The target is a DUF2513 domain-containing protein from Bacillaceae.

Target sequence: MKRDMELIRNLLFIIEEQENDCQQLNIPSGYEKEVVVYHLKLLEQANYLENVIRYADNEAYIIRSSITWIGHEFLGSIRNDTNWSKIKGKFGTEINKIPIAVLSSVAIELSKQWAFSKLGLSSK

Starting binder sequence: DLEEELFQLFVYIYRRLKRAYEEGAEPVPDEEVEEALRILRENGEHDYASLLQQEFEKYKAKAAQ

Here is the predicted structure of the unmutated complex.
Amino acid sequence: MKRDMELIRNLLFIIEEQENDCQQLNIPSGYEKEVVVYHLKLLEQANYLENVIRYADNEAYIIRSSITWIGHEFLGSIRNDTNWSKIKGKFGTEINKIPIAVLSSVAIELSKQWAFSKLGLSSK
Amino acid sequence: DLEEELFQLFVYIYRRLKRAYEEGAEPVPDEEVEEALRILRENGEHDYASLLQQEFEKYKAKAAQ
């Protein structure tokens, strides 16, 4: 299975919207459960999520999901829809292959420029 | 052991609710779901109970249509 950054961003939004850590995770339209579970595990390996997943008859049951401090920082860097669209347009499908640190650095710079614009500051 | 038995109870009721909701399978008596929720809560399995309650609410909402 391959990394899908659009799914990663959507999963982080879905988990953020939960009223508590123990809610049914809404599977995004067009994704199989196995693909979603794969991405939850990738996010845990990156230390962006903490998950409790149990199995019965080889079927996954997602019991808890919560975003870590570092996960919230990462989501913040990619939250802005305009900046996210710019990043996707620039990288195309390479967005799924580039190191997360590189993606995060680009996203942070764009978010910094947006923030300075909102505050009436120049970053020049 | 008890922890595994409680997980299997959760899975058993949860799957039946999903099948009834999604596939038109045999309805699950409300009393059976409520008994499972009571057992889970009394034994400290609040996460399983919360997830089962959420699925039960979805199931009941569909039945009200």

All structures and binding outcomes described here are computed predictions, and none is an experimental measurement.

## Round 1: Leu51Thr

Modeling suggests that, upon Leu51Thr, the binder loses much of its affinity for the target. In the starting design, Leu51 of helix 3 rests against target Cys22, Gln23 and Ile63. Threonine instead meets target Gln24 and hydrogen-bonds to the Ile63 backbone, while binder Phe7 and Asp47 lose their packing with target Tyr61 and Arg64, respectively. A small polar side chain probably cannot replace leucine's hydrophobic bulk. The starting design remains the incumbent, the best design so far.

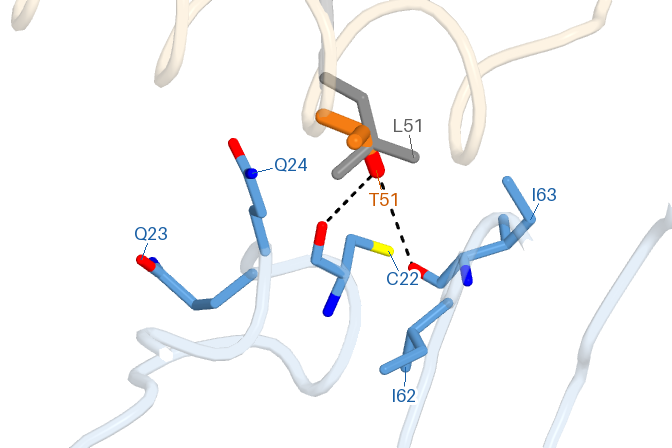
Leu51Thr, with the old side chain in gray, the new one in orange, and target Cys22, Gln23, Gln24, Ile62 and Ile63 in blue. These views use one predicted model apiece and draw its polar contacts as dashes; the text goes by what most predictions agree on, which may be fewer bonds.

## Round 2: Ser50Lys

With Ser50Lys, the binder is expected to bind about as well as the incumbent. Ser50, in helix 3, hydrogen-bonds to the backbone of target Cys22, whereas lysine lies against that residue. Binder Phe10 loses contact with target Tyr61, and binder Glu55 its hydrogen bond to target Gln24. The new packing may offset these losses, but the change is not kept.

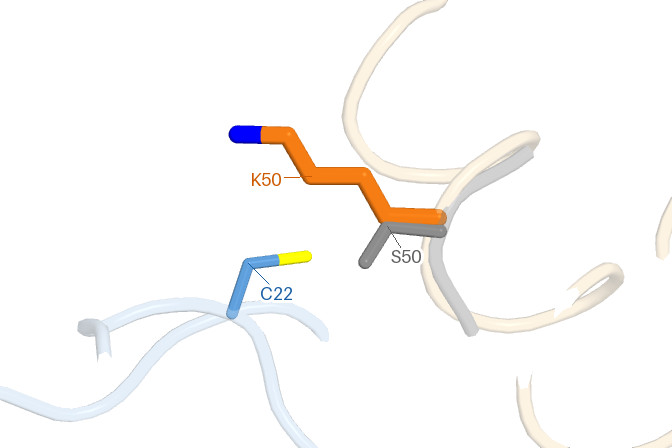
Ser50Lys beside target Cys22.

## Round 3: Arg15Pro

The sequence containing Arg15Pro is predicted to bind more loosely than the incumbent. From helix 1, Arg15 forms salt bridges with target Asp57 and Glu59 and hydrogen bonds with target Tyr61 and the Ala56 backbone. Proline only grazes Tyr61, which also loses its contact with binder Phe7. The cost likely reflects removing a positive charge from an acidic patch, and proline may also distort the helix. Arg15 stays.

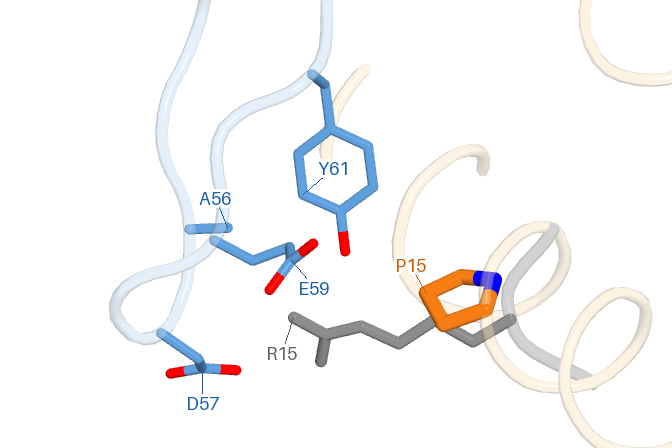
Arg15Pro with target Ala56, Asp57, Glu59 and Tyr61.

## Round 4: Tyr48Phe

Modeling suggests that the binder roughly retains its affinity upon Tyr48Phe. Removing the hydroxyl from this helix 3 residue eliminates a hydrogen bond to target Arg54, but the ring still sits against target Ile63. That hydrogen bond therefore appears dispensable. The incumbent stands.

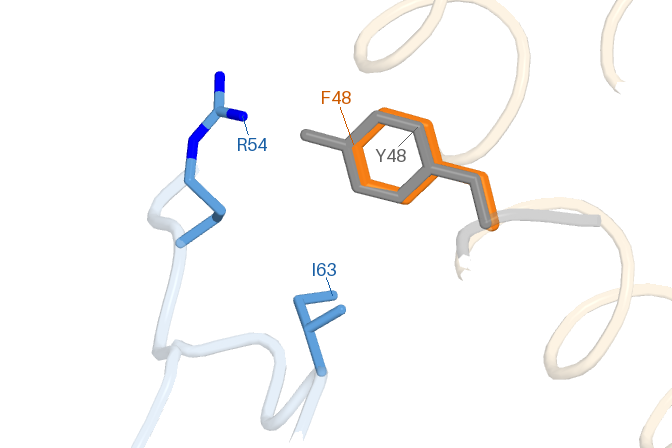
Tyr48Phe near target Arg54 and Ile63.

## Round 5: Glu3Asp

With Glu3Asp, the binder may well bind just as before, according to the prediction. Glu3, early in helix 1, has only marginal contact with target Arg54, whereas the shorter aspartate forms a salt bridge with it. The pairing brings no evident benefit, perhaps because water competes for both charges. The change is not carried forward.

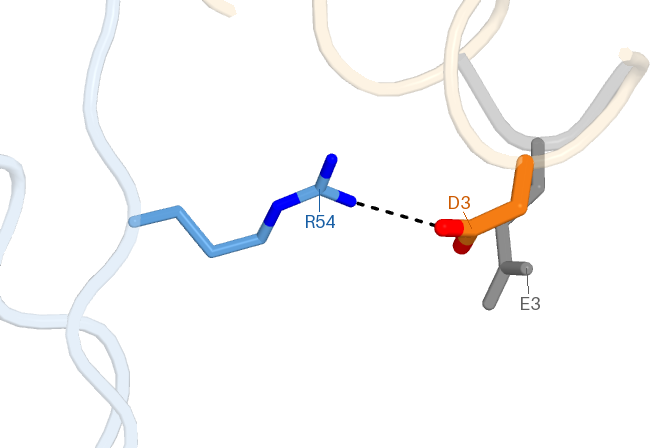
Glu3Asp alongside target Arg54.

## Round 6: Leu51Ile

The sequence containing Leu51Ile is predicted to bind with essentially unchanged tightness. Isoleucine keeps leucine's contact with target Ile63 but not those with Cys22 and Gln23. Hydrogen bonds also disappear between binder Gln54 and the target Cys22 backbone, and from binder Tyr14 and Glu55 to target Gln24. Because isoleucine and threonine are both beta-branched, their different outcomes suggest that hydrophobic contact with Ile63 matters more than exact shape. The incumbent keeps Leu51.

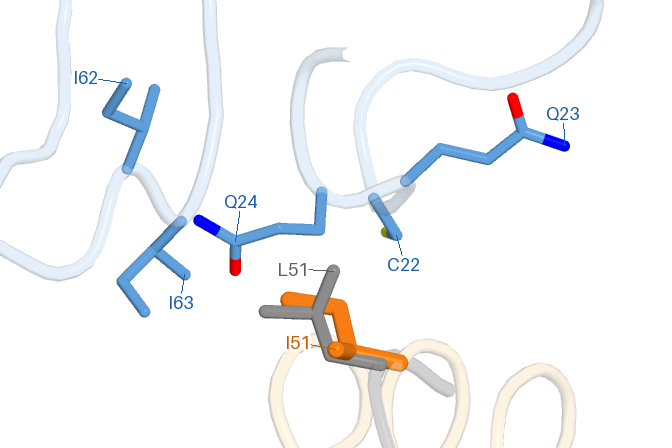
Leu51Ile among target Cys22, Gln23, Gln24, Ile62 and Ile63.

## Round 7: Glu55Arg

Upon Glu55Arg, the modeled affinity stays about level with the incumbent's. Glutamate and arginine each hydrogen-bond to target Gln24 from this helix 3 position. A neutral amide can both donate and accept hydrogen bonds, which may explain why reversing the charge matters so little. The change is set aside.

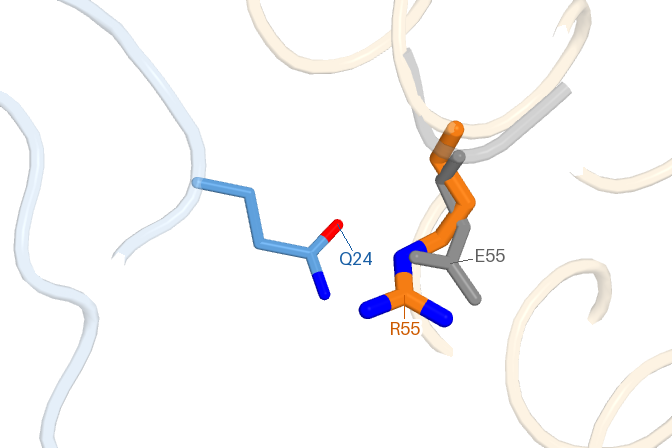
Glu55Arg next to target Gln24.

## Round 8: Phe7Leu

With Phe7Leu, the binder is expected to hold the target much as before. Phe7, in helix 1, spreads across target strand residues Arg54, Tyr55, Ala56 and Tyr61, of which leucine reaches only Arg54. Binder Glu4 loses its salt bridge to Arg54, and binder Arg15 its hydrogen bond to the Ala56 backbone. Meanwhile, binder Phe10 gains contact with target Ile63, and binder Tyr48 trades its hydrogen bond to Arg54 for packing. These adjustments plausibly compensate for the smaller side chain. The incumbent is unchanged.

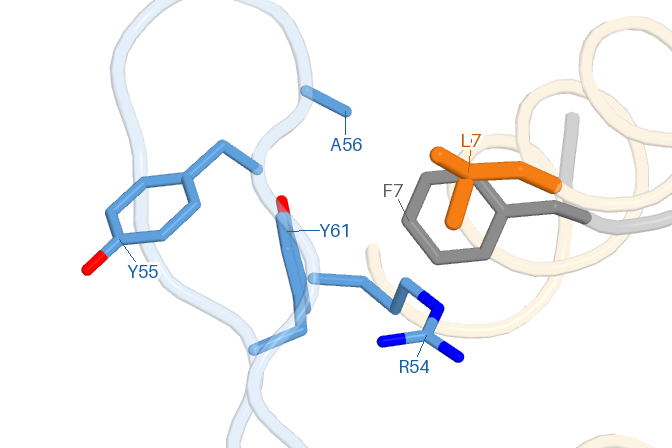
Phe7Leu with target Arg54, Tyr55, Ala56 and Tyr61.

## Round 9: Tyr48Gln

The sequence containing Tyr48Gln is predicted to bind less tightly than the incumbent. Glutamine still touches target Ile63 but lacks the hydrogen bond to target Arg54. Binder Asp47 also loses contact with Ile63, and binder Glu55 its hydrogen bond to target Gln24. Since phenylalanine gives up the Arg54 bond without penalty, the missing aromatic ring is the likelier cause. Tyr48 is retained.

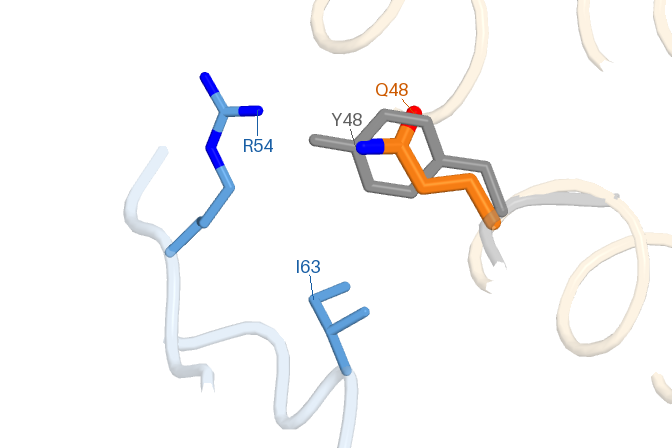
Tyr48Gln near target Arg54 and Ile63.

## Round 10: Phe7Ala

Modeling suggests a large loss of affinity upon Phe7Ala. The variant cannot be placed reliably on the target, so its contacts are unknown. A methyl group presumably leaves bare the surface that phenylalanine covers on target Arg54, Tyr55, Ala56 and Tyr61, whereas leucine still supplies enough bulk. The change is discarded.

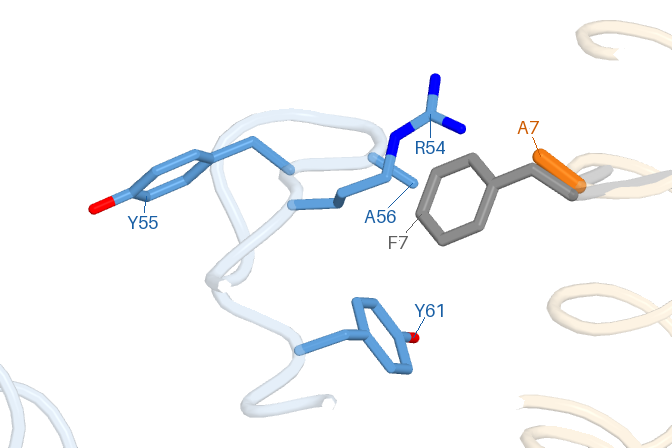
Phe7Ala, superimposed on the incumbent's pose, with target Arg54, Tyr55, Ala56 and Tyr61.

## Round 11: Glu55Met

With Glu55Met, the binder is expected to bind more avidly than the incumbent. Glutamate's hydrogen bond to target Gln24 gives way to a glancing contact from methionine, so the contacts alone do not explain the gain. Given that glutamate and arginine fare alike, one possibility is that an uncharged side chain is easier to withdraw from water here. The Met55 variant becomes the incumbent.

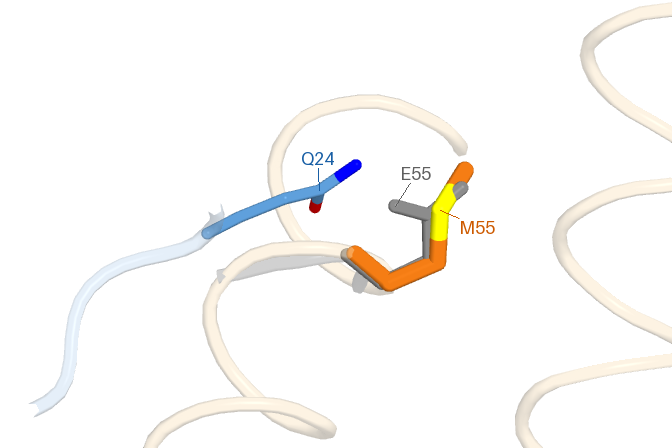
Glu55Met beside target Gln24.

## Round 12: Tyr12Glu

The sequence containing Tyr12Glu is predicted to bind about as tightly as the new incumbent. Neither residue makes a persistent contact with the target from this helix 1 position, which probably explains why so different a side chain is tolerated. Tyr12 remains.

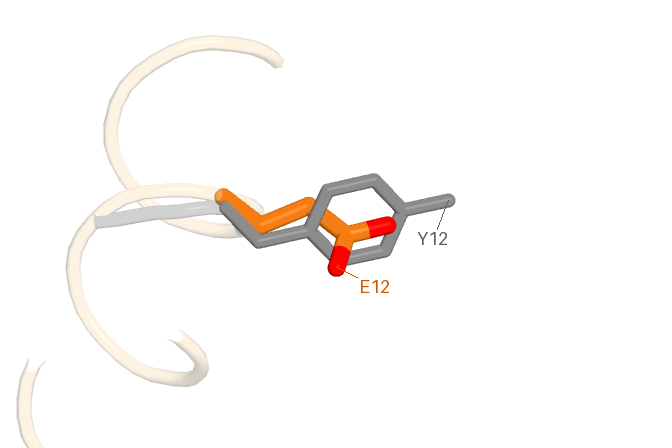
Tyr12Glu, with no target residue near enough to be shown.

## Round 13: Tyr14Gln

Modeling suggests that, upon Tyr14Gln, the binder gains a great deal of affinity. Like tyrosine, glutamine at this helix 1 position hydrogen-bonds to target Gln24 and leans against target Tyr61. The differences arise nearby: binder Phe10 now reaches target Ile63, and binder Leu51 engages Gln24 through both packing and a hydrogen bond from its own backbone. The slimmer side chain may let both helices settle closer while preserving the polar link. The change joins Met55 in the incumbent.

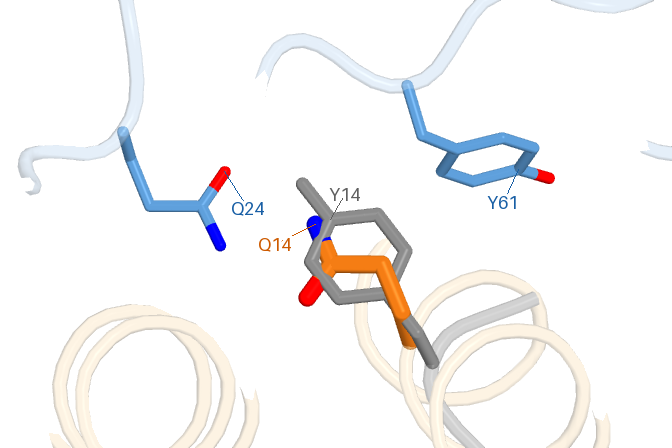
Tyr14Gln with target Gln24 and Tyr61.

## Round 14: Gln54Arg

With Gln54Arg, the binder is expected to bind far less avidly. Gln54, in helix 3, hydrogen-bonds to the target backbone at Cys22 and Gln24 and lies along Gln23 and Gln24. Arginine keeps only the Gln23 contact and adds a salt bridge to target Glu19. Binder Gln14 and Leu51 lose their hydrogen bonds to Gln24, and binder Phe10 parts from target Ile63. The new charge pair apparently cannot replace a close fit to the target loop, and Gln54 stays.

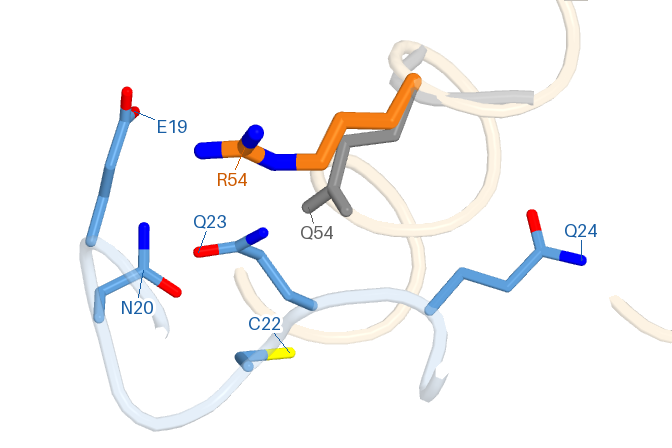
Gln54Arg among target Glu19, Asn20, Cys22, Gln23 and Gln24.

## Round 15: Ser50Asn

The sequence containing Ser50Asn is predicted to bind much more loosely. In the present incumbent, Ser50 only brushes target Cys22, and asparagine does the same, although binder Gln54 loses its packing against target Gln24. These contacts do not account for so large a drop. Size alone is an unlikely cause, given the tolerance for lysine in the starting design, but asparagine's low helix propensity may contribute. The change is dropped.

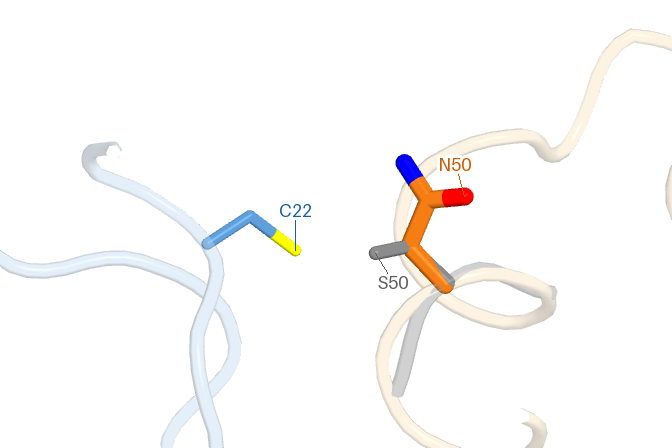
Ser50Asn next to target Cys22.

## Round 16: Gln14Met

Upon Gln14Met, the modeled affinity falls below the incumbent's. Methionine lacks glutamine's hydrogen bond to target Gln24 and scarcely reaches target Tyr61, and the backbone of binder Leu51 also lets go of Gln24. Taken with the tyrosine comparison, this suggests that position 14 benefits from being both slender and able to hydrogen-bond. Gln14 is kept.

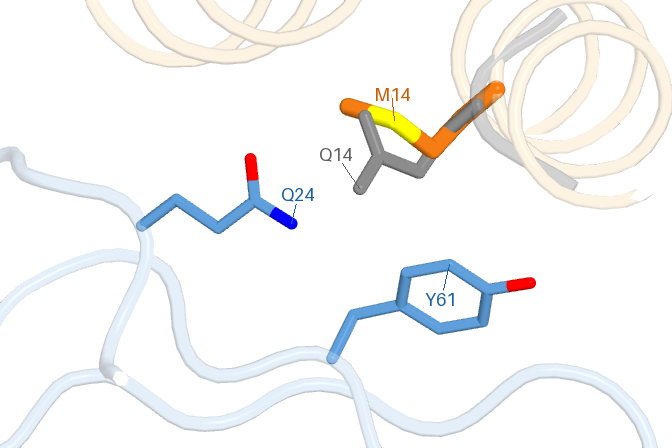
Gln14Met near target Gln24 and Tyr61.

## Round 17: Val11Met

With Val11Met, the binder is expected to hold the target much more weakly. Both side chains contact target Ala56 and Tyr61 from helix 1. With methionine, however, binder Phe7 separates from Tyr61, binder Phe10 leaves target Ile63, and binder Gln14 loses its hydrogen bond to target Gln24. The longer side chain may prop the helix away from the target. The incumbent retains Val11.

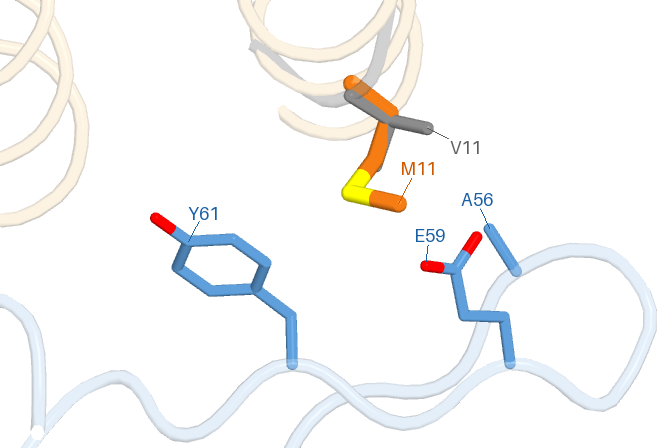
Val11Met with target Ala56, Glu59 and Tyr61.

## Round 18: Phe7Tyr

The sequence containing Phe7Tyr is predicted to bind far more loosely than the incumbent. No dependable bound arrangement emerges, so any explanation is tentative. Phenylalanine nestles among target Arg54, Tyr55, Ala56 and Tyr61, where an added hydroxyl may clash or be buried without a partner. Together with leucine and alanine, this points to a site for a fairly large, wholly nonpolar side chain. Phe7 stays.

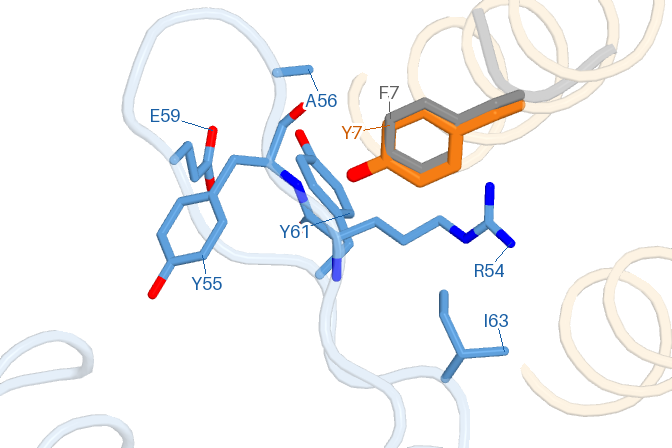
Phe7Tyr, superimposed on the incumbent's pose, with target Arg54, Tyr55, Ala56, Glu59, Tyr61 and Ile63.

## Round 19: Asp47Asn

Modeling suggests that affinity drops sharply upon Asp47Asn. Asp47, in helix 3, fits against target Cys22, Ile63 and Arg64 and forms a salt bridge with Arg64. Asparagine makes only faint contact with these residues. Binder Gln14 also disengages from target Gln24 and Tyr61, and binder Leu51 loses its backbone hydrogen bond to Gln24. Because aspartate and asparagine are similar in size, the negative charge is probably what secures this region. The change is not adopted.

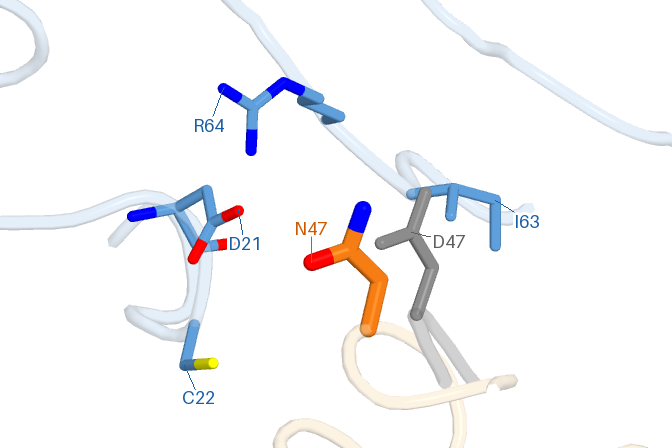
Asp47Asn among target Asp21, Cys22, Ile63 and Arg64.

## Final design and target preferences

The best design overall carries Tyr14Gln and Glu55Met. It is predicted to bind far better than the starting design, and its interface is modeled with confidence.

Final binder sequence: DLEEELFQLFVYIQRRLKRAYEEGAEPVPDEEVEEALRILRENGEHDYASLLQQMFEKYKAKAAQ

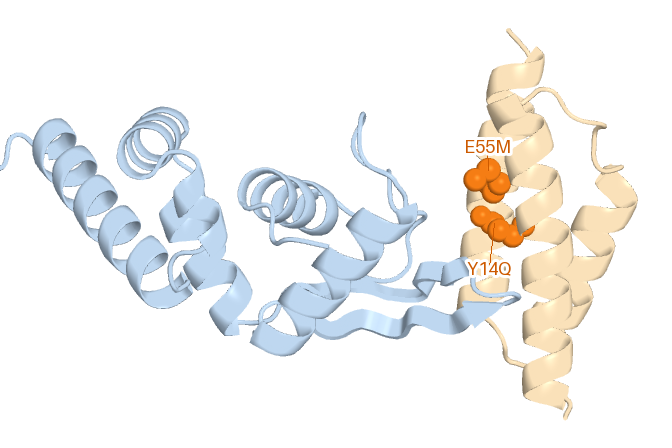
The final complex, with the target in pale blue, the binder in pale orange, and the changed side chains Gln14 and Met55 as orange spheres.

The predictions favor a binder that covers the target's strand surface around Ala56, Tyr61 and Ile63 with well-fitted nonpolar side chains. On the binder, this means phenylalanine at position 7, compact valine at 11, an aromatic ring at 48 and leucine at 51, with Phe10 also in contact. Leucine at 7, phenylalanine at 48 and isoleucine at 51 are each tolerated in the starting design.

Along the target loop from Cys22 to Gln24, the predictions favor hydrogen-bonding glutamines at binder positions 14 and 54, and methionine over a charged residue at 55. They also favor complementary charges, with binder Arg15 facing target Asp57 and Glu59, and binder Asp47 facing target Arg64. New salt bridges from binder positions 3 and 54 bring no predicted gain.

In helix 1, the predictions argue against alanine or tyrosine at position 7, methionine at 11 or 14, and proline at 15. In helix 3, they argue against neutralizing position 47, removing the ring at 48, or placing asparagine at 50, threonine at 51 or arginine at 54.